Client: The target is an MPN domain-containing protein from Nitrospirota. What sort of site does it offer a binder?

Consultant: The site combines a helical surface, bearing both hydrophobic and charged side chains, with neighbouring loops. Every structure and binding outcome we discuss is a computed prediction, and none comes from an experiment.

Client: The target sequence is: MLNIKRSDFEVILAHCRSGLPNEACGMLGGRNGSVEKVYPMRNAKPGPDYYEMDAEEQFRVMKDIRESGFELIGLFHSHPTGQAYPSSVDIAQAYWPGTELPNYPDAVYMIVSLMDRARPVARGFSIEEGRVQEVKLSVI

The starting design, an 85-residue minibinder, is: MTLAEEAAELLGEALKLYLEAKALPNRIADKLSEEDFKRIEEMYEKMELLMFKAIESRYNPEKIIENLKELIEVEKELLAAMRAA

How do they fit together?

Consultant: The binder's second helix lies against target A55, F59 and their neighbours, while residues from all three binder helices and a loop gather around target W96. This design is our initial reference. Each change is made on the reference, which is replaced whenever a design ranks higher.

Client: What does E45D do in the binder's second helix?

Consultant: It is predicted to be helpful, and it enters the reference. Binder E45 rests against target F59 and forms a salt bridge with K63. Aspartate keeps both, packs against K63 and adds a bridge to target R66. The shorter side chain seems to place the same charge better between these basic residues.

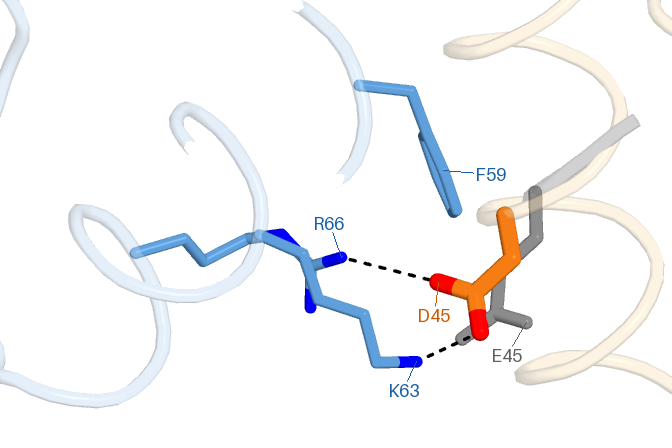
E45D, with the old side chain in gray, the new one in orange, and target F59, K63 and R66 in blue. Here and below, any dashes link polar atoms that lie close in one sampled model; the discussion ignores those that don't recur across predictions.

Client: And K16R, in the first helix?

Consultant: That change is predicted to be harmless but brings no gain, so K16 stays. Neither lysine nor arginine makes a lasting contact with the target from here.

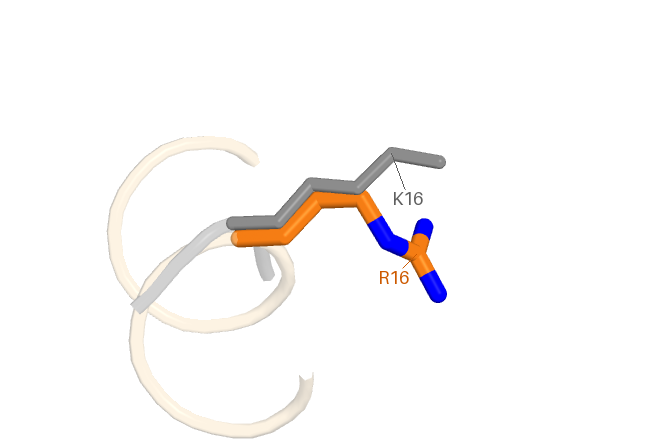
K16R, with no target residue near enough to be drawn.

Client: How does the design with P25F, also in the first helix, fare?

Consultant: P25F is predicted to be very helpful and is carried forward. Proline has no stable target contact, whereas phenylalanine grazes target R66, and binder E41 gains a salt bridge with target K63. So light a touch hardly explains so large a gain. Replacing proline, which constrains the backbone, may also change how the binder sits.

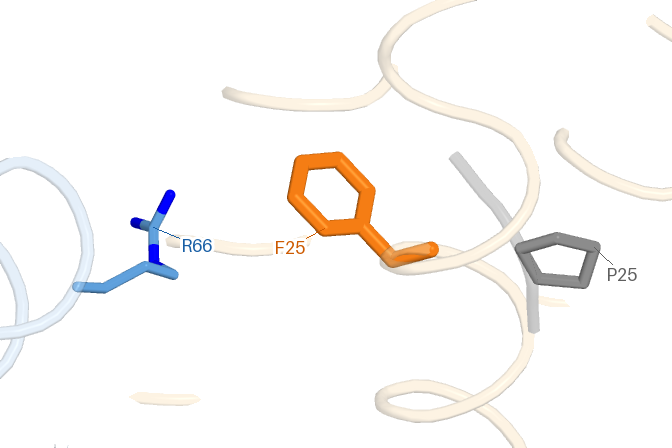
P25F beside target R66, with the old binder laid onto the new pose.

Client: What about E56Q in the binder's second helix?

Consultant: It is predicted to be very harmful, and the glutamate stays. Binder E56 lies near the like charge of target D54, but it also packs against target A55 and hydrogen bonds to its backbone. Glutamine turns to target E52 instead. Contacts shift elsewhere too, with binder A54 and R58 losing their packing against target W96. The backbone bond probably anchors the pose, and outweighs any relief from repulsion.

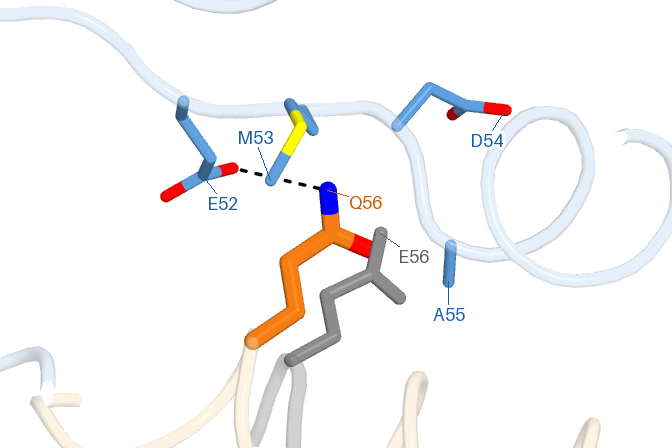
E56Q with target E52, M53, D54 and A55.

Client: What happens with L49K, on the same helix?

Consultant: This one is predicted to be harmful and is left out. Leucine lies against target E56 and F59, while lysine keeps only F59 and forms no salt bridge with the nearby glutamate. A branched hydrophobic side chain appears to fit this surface better.

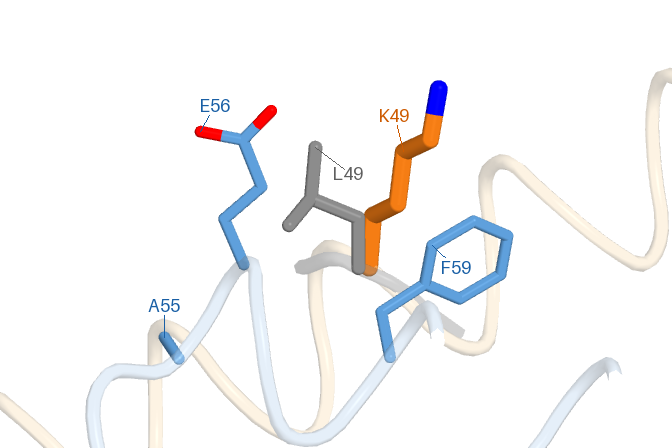
L49K with target A55, E56 and F59.

Client: And R58L, in the loop after that helix?

Consultant: The change is predicted to be very harmful, so R58 remains. Arginine lies against target W96 and P97 and donates a hydrogen bond to the backbone of Q93. With leucine, the binder cannot be placed reliably, so its contacts are unknown. Losing arginine's reach and hydrogen bonding is a plausible cause, but an uncertain one.

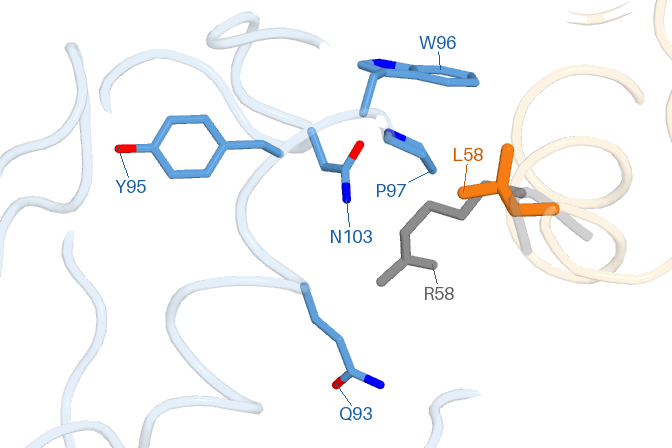
R58L with target Q93, Y95, W96, P97 and N103.

Client: Back in the first helix, what does L15F do?

Consultant: It is predicted to be neutral, and the reference keeps leucine. L15 only brushes target W96 and L101, whereas phenylalanine packs against both, and binder E48 gains a salt bridge with target R66. However, binder R58 loses its bond to target Q93, and binder Y59 leaves target P97. The gains and losses may cancel.

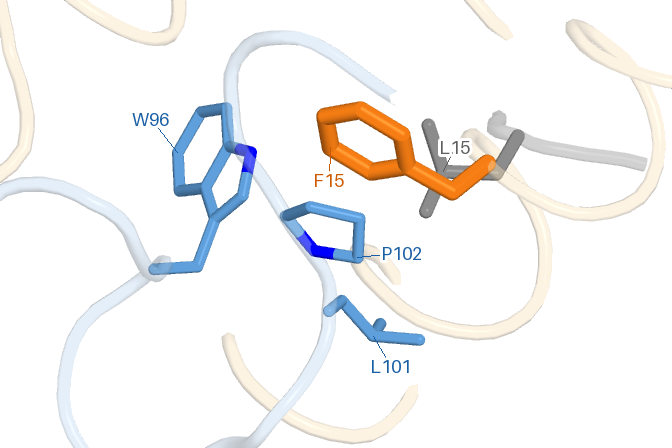
L15F with target W96, L101 and P102.

Client: How about E41H in the second helix?

Consultant: Histidine there is predicted to be very harmful and is not adopted. Binder E41 forms a salt bridge with target K63, despite sitting near the acidic E67. Histidine trades that for a hydrogen bond to target R66, and even a new bridge from binder E48 to R66 does not compensate. This suggests that the negative charge facing K63 matters.

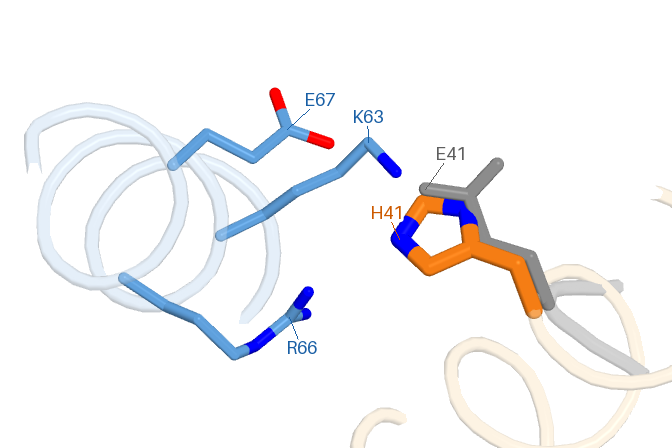
E41H with target K63, R66 and E67.

Client: What comes of L11F in the first helix?

Consultant: L11F is predicted to be helpful, and this design becomes the reference. Leucine contacts target W96, while the larger ring spans W96 and L101. Binder L15 now meets target P102 and P105, and binder E48 bridges to target R66. In exchange, binder M51 and I55 leave W96, and binder R58 loses its bond to target Q93. Broader hydrophobic coverage of the target loop seems worth that price.

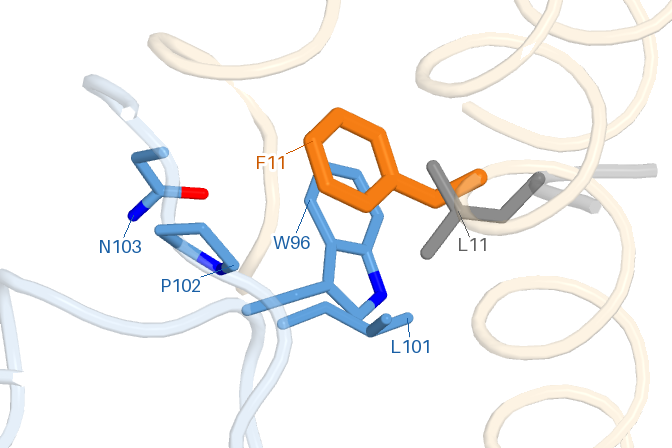
L11F with target W96, L101, P102 and N103.

Client: What does F25D do in that helix?

Consultant: It is predicted to be very harmful, so F25 is retained. In the current reference, the ring packs against target R66. Aspartate might be expected to pair with that arginine, yet it finds no lasting partner. Binder L15 also loses target P102 and P105, and binder E41 loses its bridge to target K63. With both proline and aspartate faring poorly, a bulky nonpolar side chain here may help hold the pose.

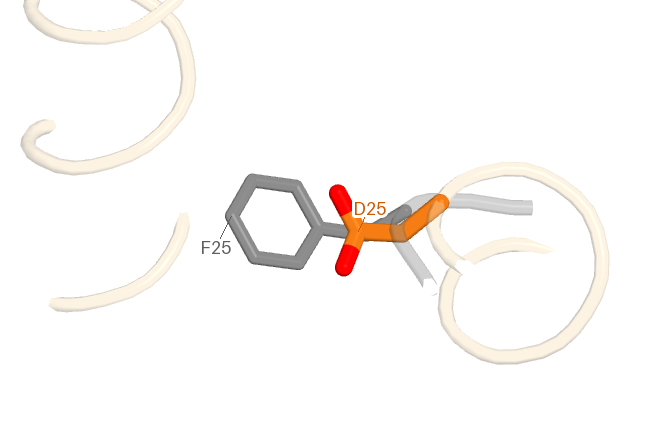
F25D, with the old binder laid onto the new pose and no target residue near enough to be drawn.

Client: And I64A, in the third helix?

Consultant: This change is predicted to be helpful and joins the reference. Alanine contacts target W96 just as isoleucine does, and binder F11 additionally reaches target P102. The smaller side chain may leave room for the tryptophan and its loop to settle against the binder.

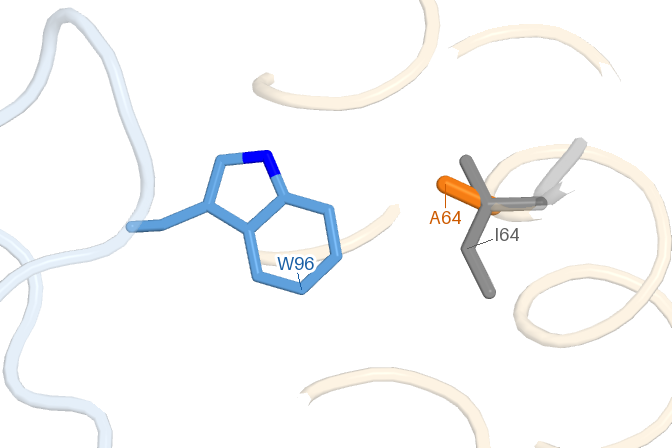
I64A with target W96.

Client: How does A54W in the second helix turn out?

Consultant: Tryptophan is predicted to be very harmful here, and alanine stays. Binder A54 only skims target W96, while the new ring packs against W96 and P97. But binder F11 gives up target L101 and P102, and binder L15 also loses P102, as they pick up P97 and W96 respectively. The bulk probably displaces the target loop, so more local contact can mean a poorer overall fit.

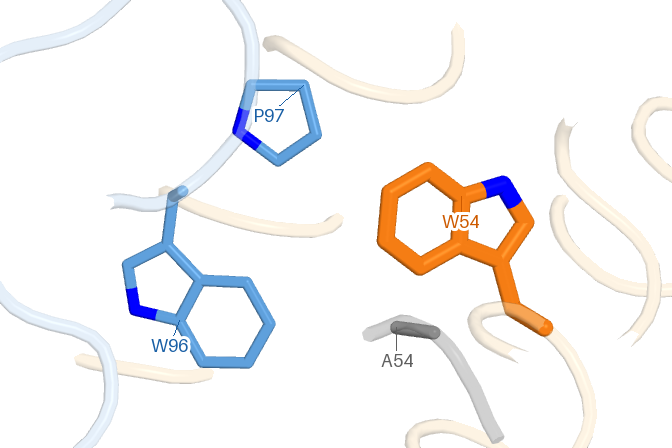
A54W with target W96 and P97.

Client: What about its neighbour, with K53R?

Consultant: K53R is predicted to be harmless, without improving on the reference, so lysine remains. Lysine lightly touches target A55 and E56, and arginine forms a salt bridge with that E56. The bridge brings no evident benefit, perhaps because water competes well for such charges.

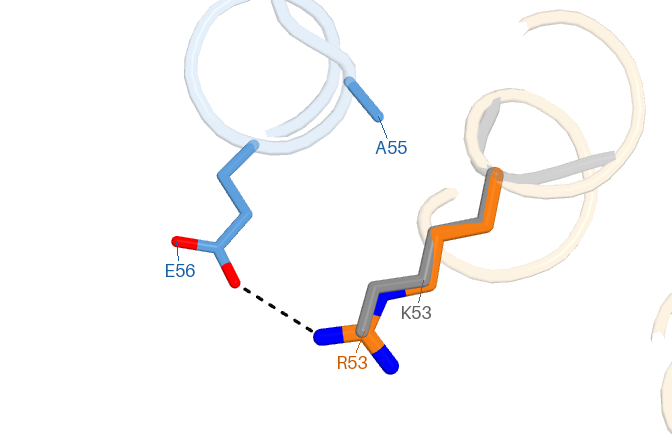
K53R with target A55 and E56.

Client: What is the effect of L15H in the first helix?

Consultant: It is predicted to be neutral and is not kept. Leucine's packing against target P102 and P105 fades to a light touch with histidine. Binder F11 loses P102, while binder A54 gains target W96. Since phenylalanine also makes little difference, this position appears tolerant.

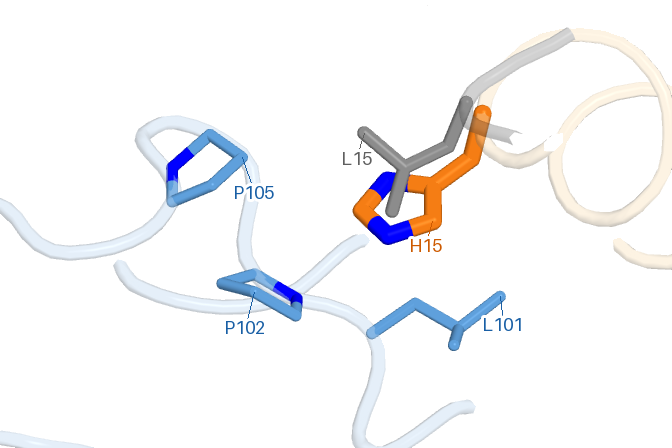
L15H with target L101, P102 and P105.

Client: And Y18H, a turn further along?

Consultant: This too is predicted to be harmless, and the reference is unchanged. Tyrosine only just reaches target M62, and histidine has no persistent contact, so there seems little to lose.

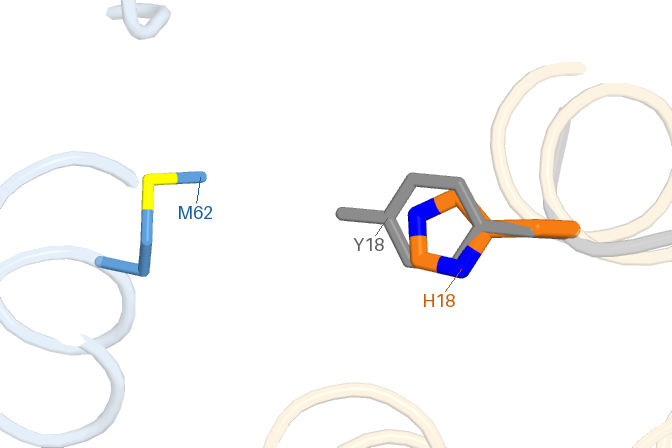
Y18H with target M62.

Client: How does the design with D45V in the second helix compare?

Consultant: D45V is predicted to be very harmful, so aspartate stays. Valine still rests on target F59 but loses the packing against K63 and the salt bridges with K63 and R66. Binder E41 also loses its bridge to K63, and binder E48 comes away from F59. Hydrophobic contact alone apparently cannot replace an acid facing this basic patch.

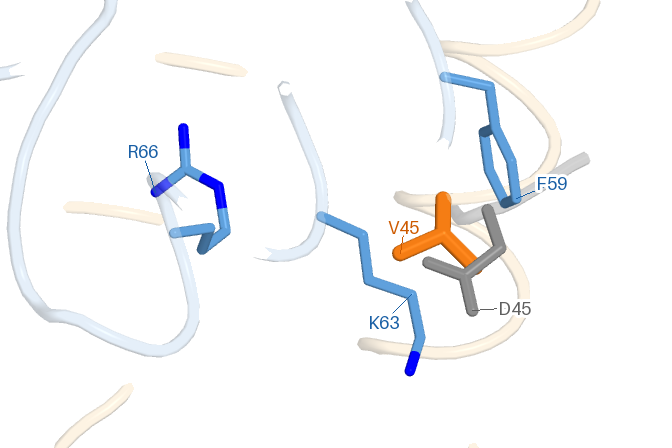
D45V with target F59, K63 and R66.

Client: What does A8G do in the first helix?

Consultant: It is predicted to be neutral, and alanine is retained. Both residues make only glancing contact with target W96, T99 and L101, so the methyl group seems to contribute little at the interface.

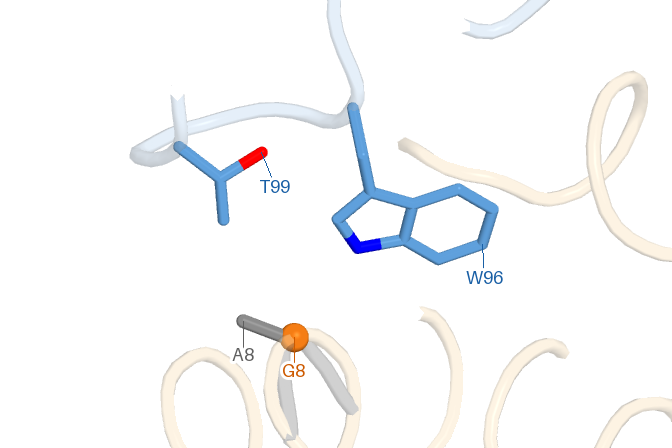
A8G with target W96 and T99.

Client: Which design ranks highest overall?

Consultant: The one carrying L11F+P25F+E45D+I64A. It ranks far above the start, and its interface is predicted with confidence. Its sequence is: MTLAEEAAELFGEALKLYLEAKALFNRIADKLSEEDFKRIEEMYDKMELLMFKAIESRYNPEKAIENLKELIEVEKELLAAMRAA

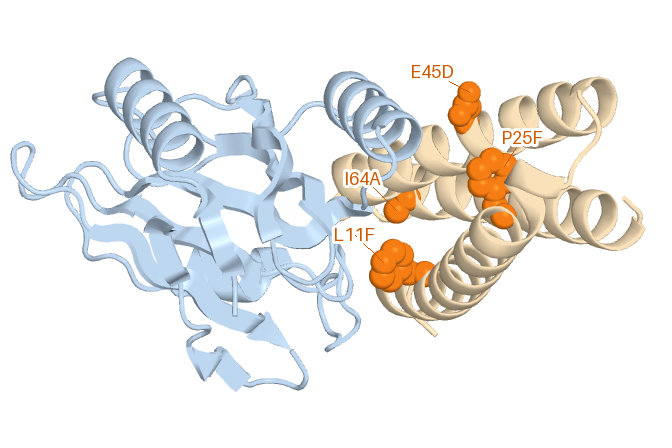
The whole final complex, with the target in pale blue, the binder in pale orange and the side chains that differ from the start as orange spheres.

Client: So what does this target want from a binder?

Consultant: Along the target helix, the predictions favor acids facing K63 and R66: glutamate at binder position 41 and aspartate at 45, with binder E48 also bridging to R66. They favor hydrophobic packing alongside, with binder F25 against R66 and binder L49 against target E56 and F59. Binder F52 lies across target A55, Q58, F59, M62 and Y104, though no change tests it.

At the target loop around W96, they favor an aromatic ring at binder position 11 and small side chains at 54 and 64. They also favor keeping binder E56, bonded to the backbone of target A55, and binder R58, which in the final design lies against target W96 and P97 and bridges to target E52.

Binder positions 8, 15, 16, 18 and 53 tolerate the substitutions tried. The predictions argue against removing the acids at 41, 45 or 56, putting charge at 25 or 49, swapping the arginine at 58 for leucine, or crowding target W96 with bulk at 54.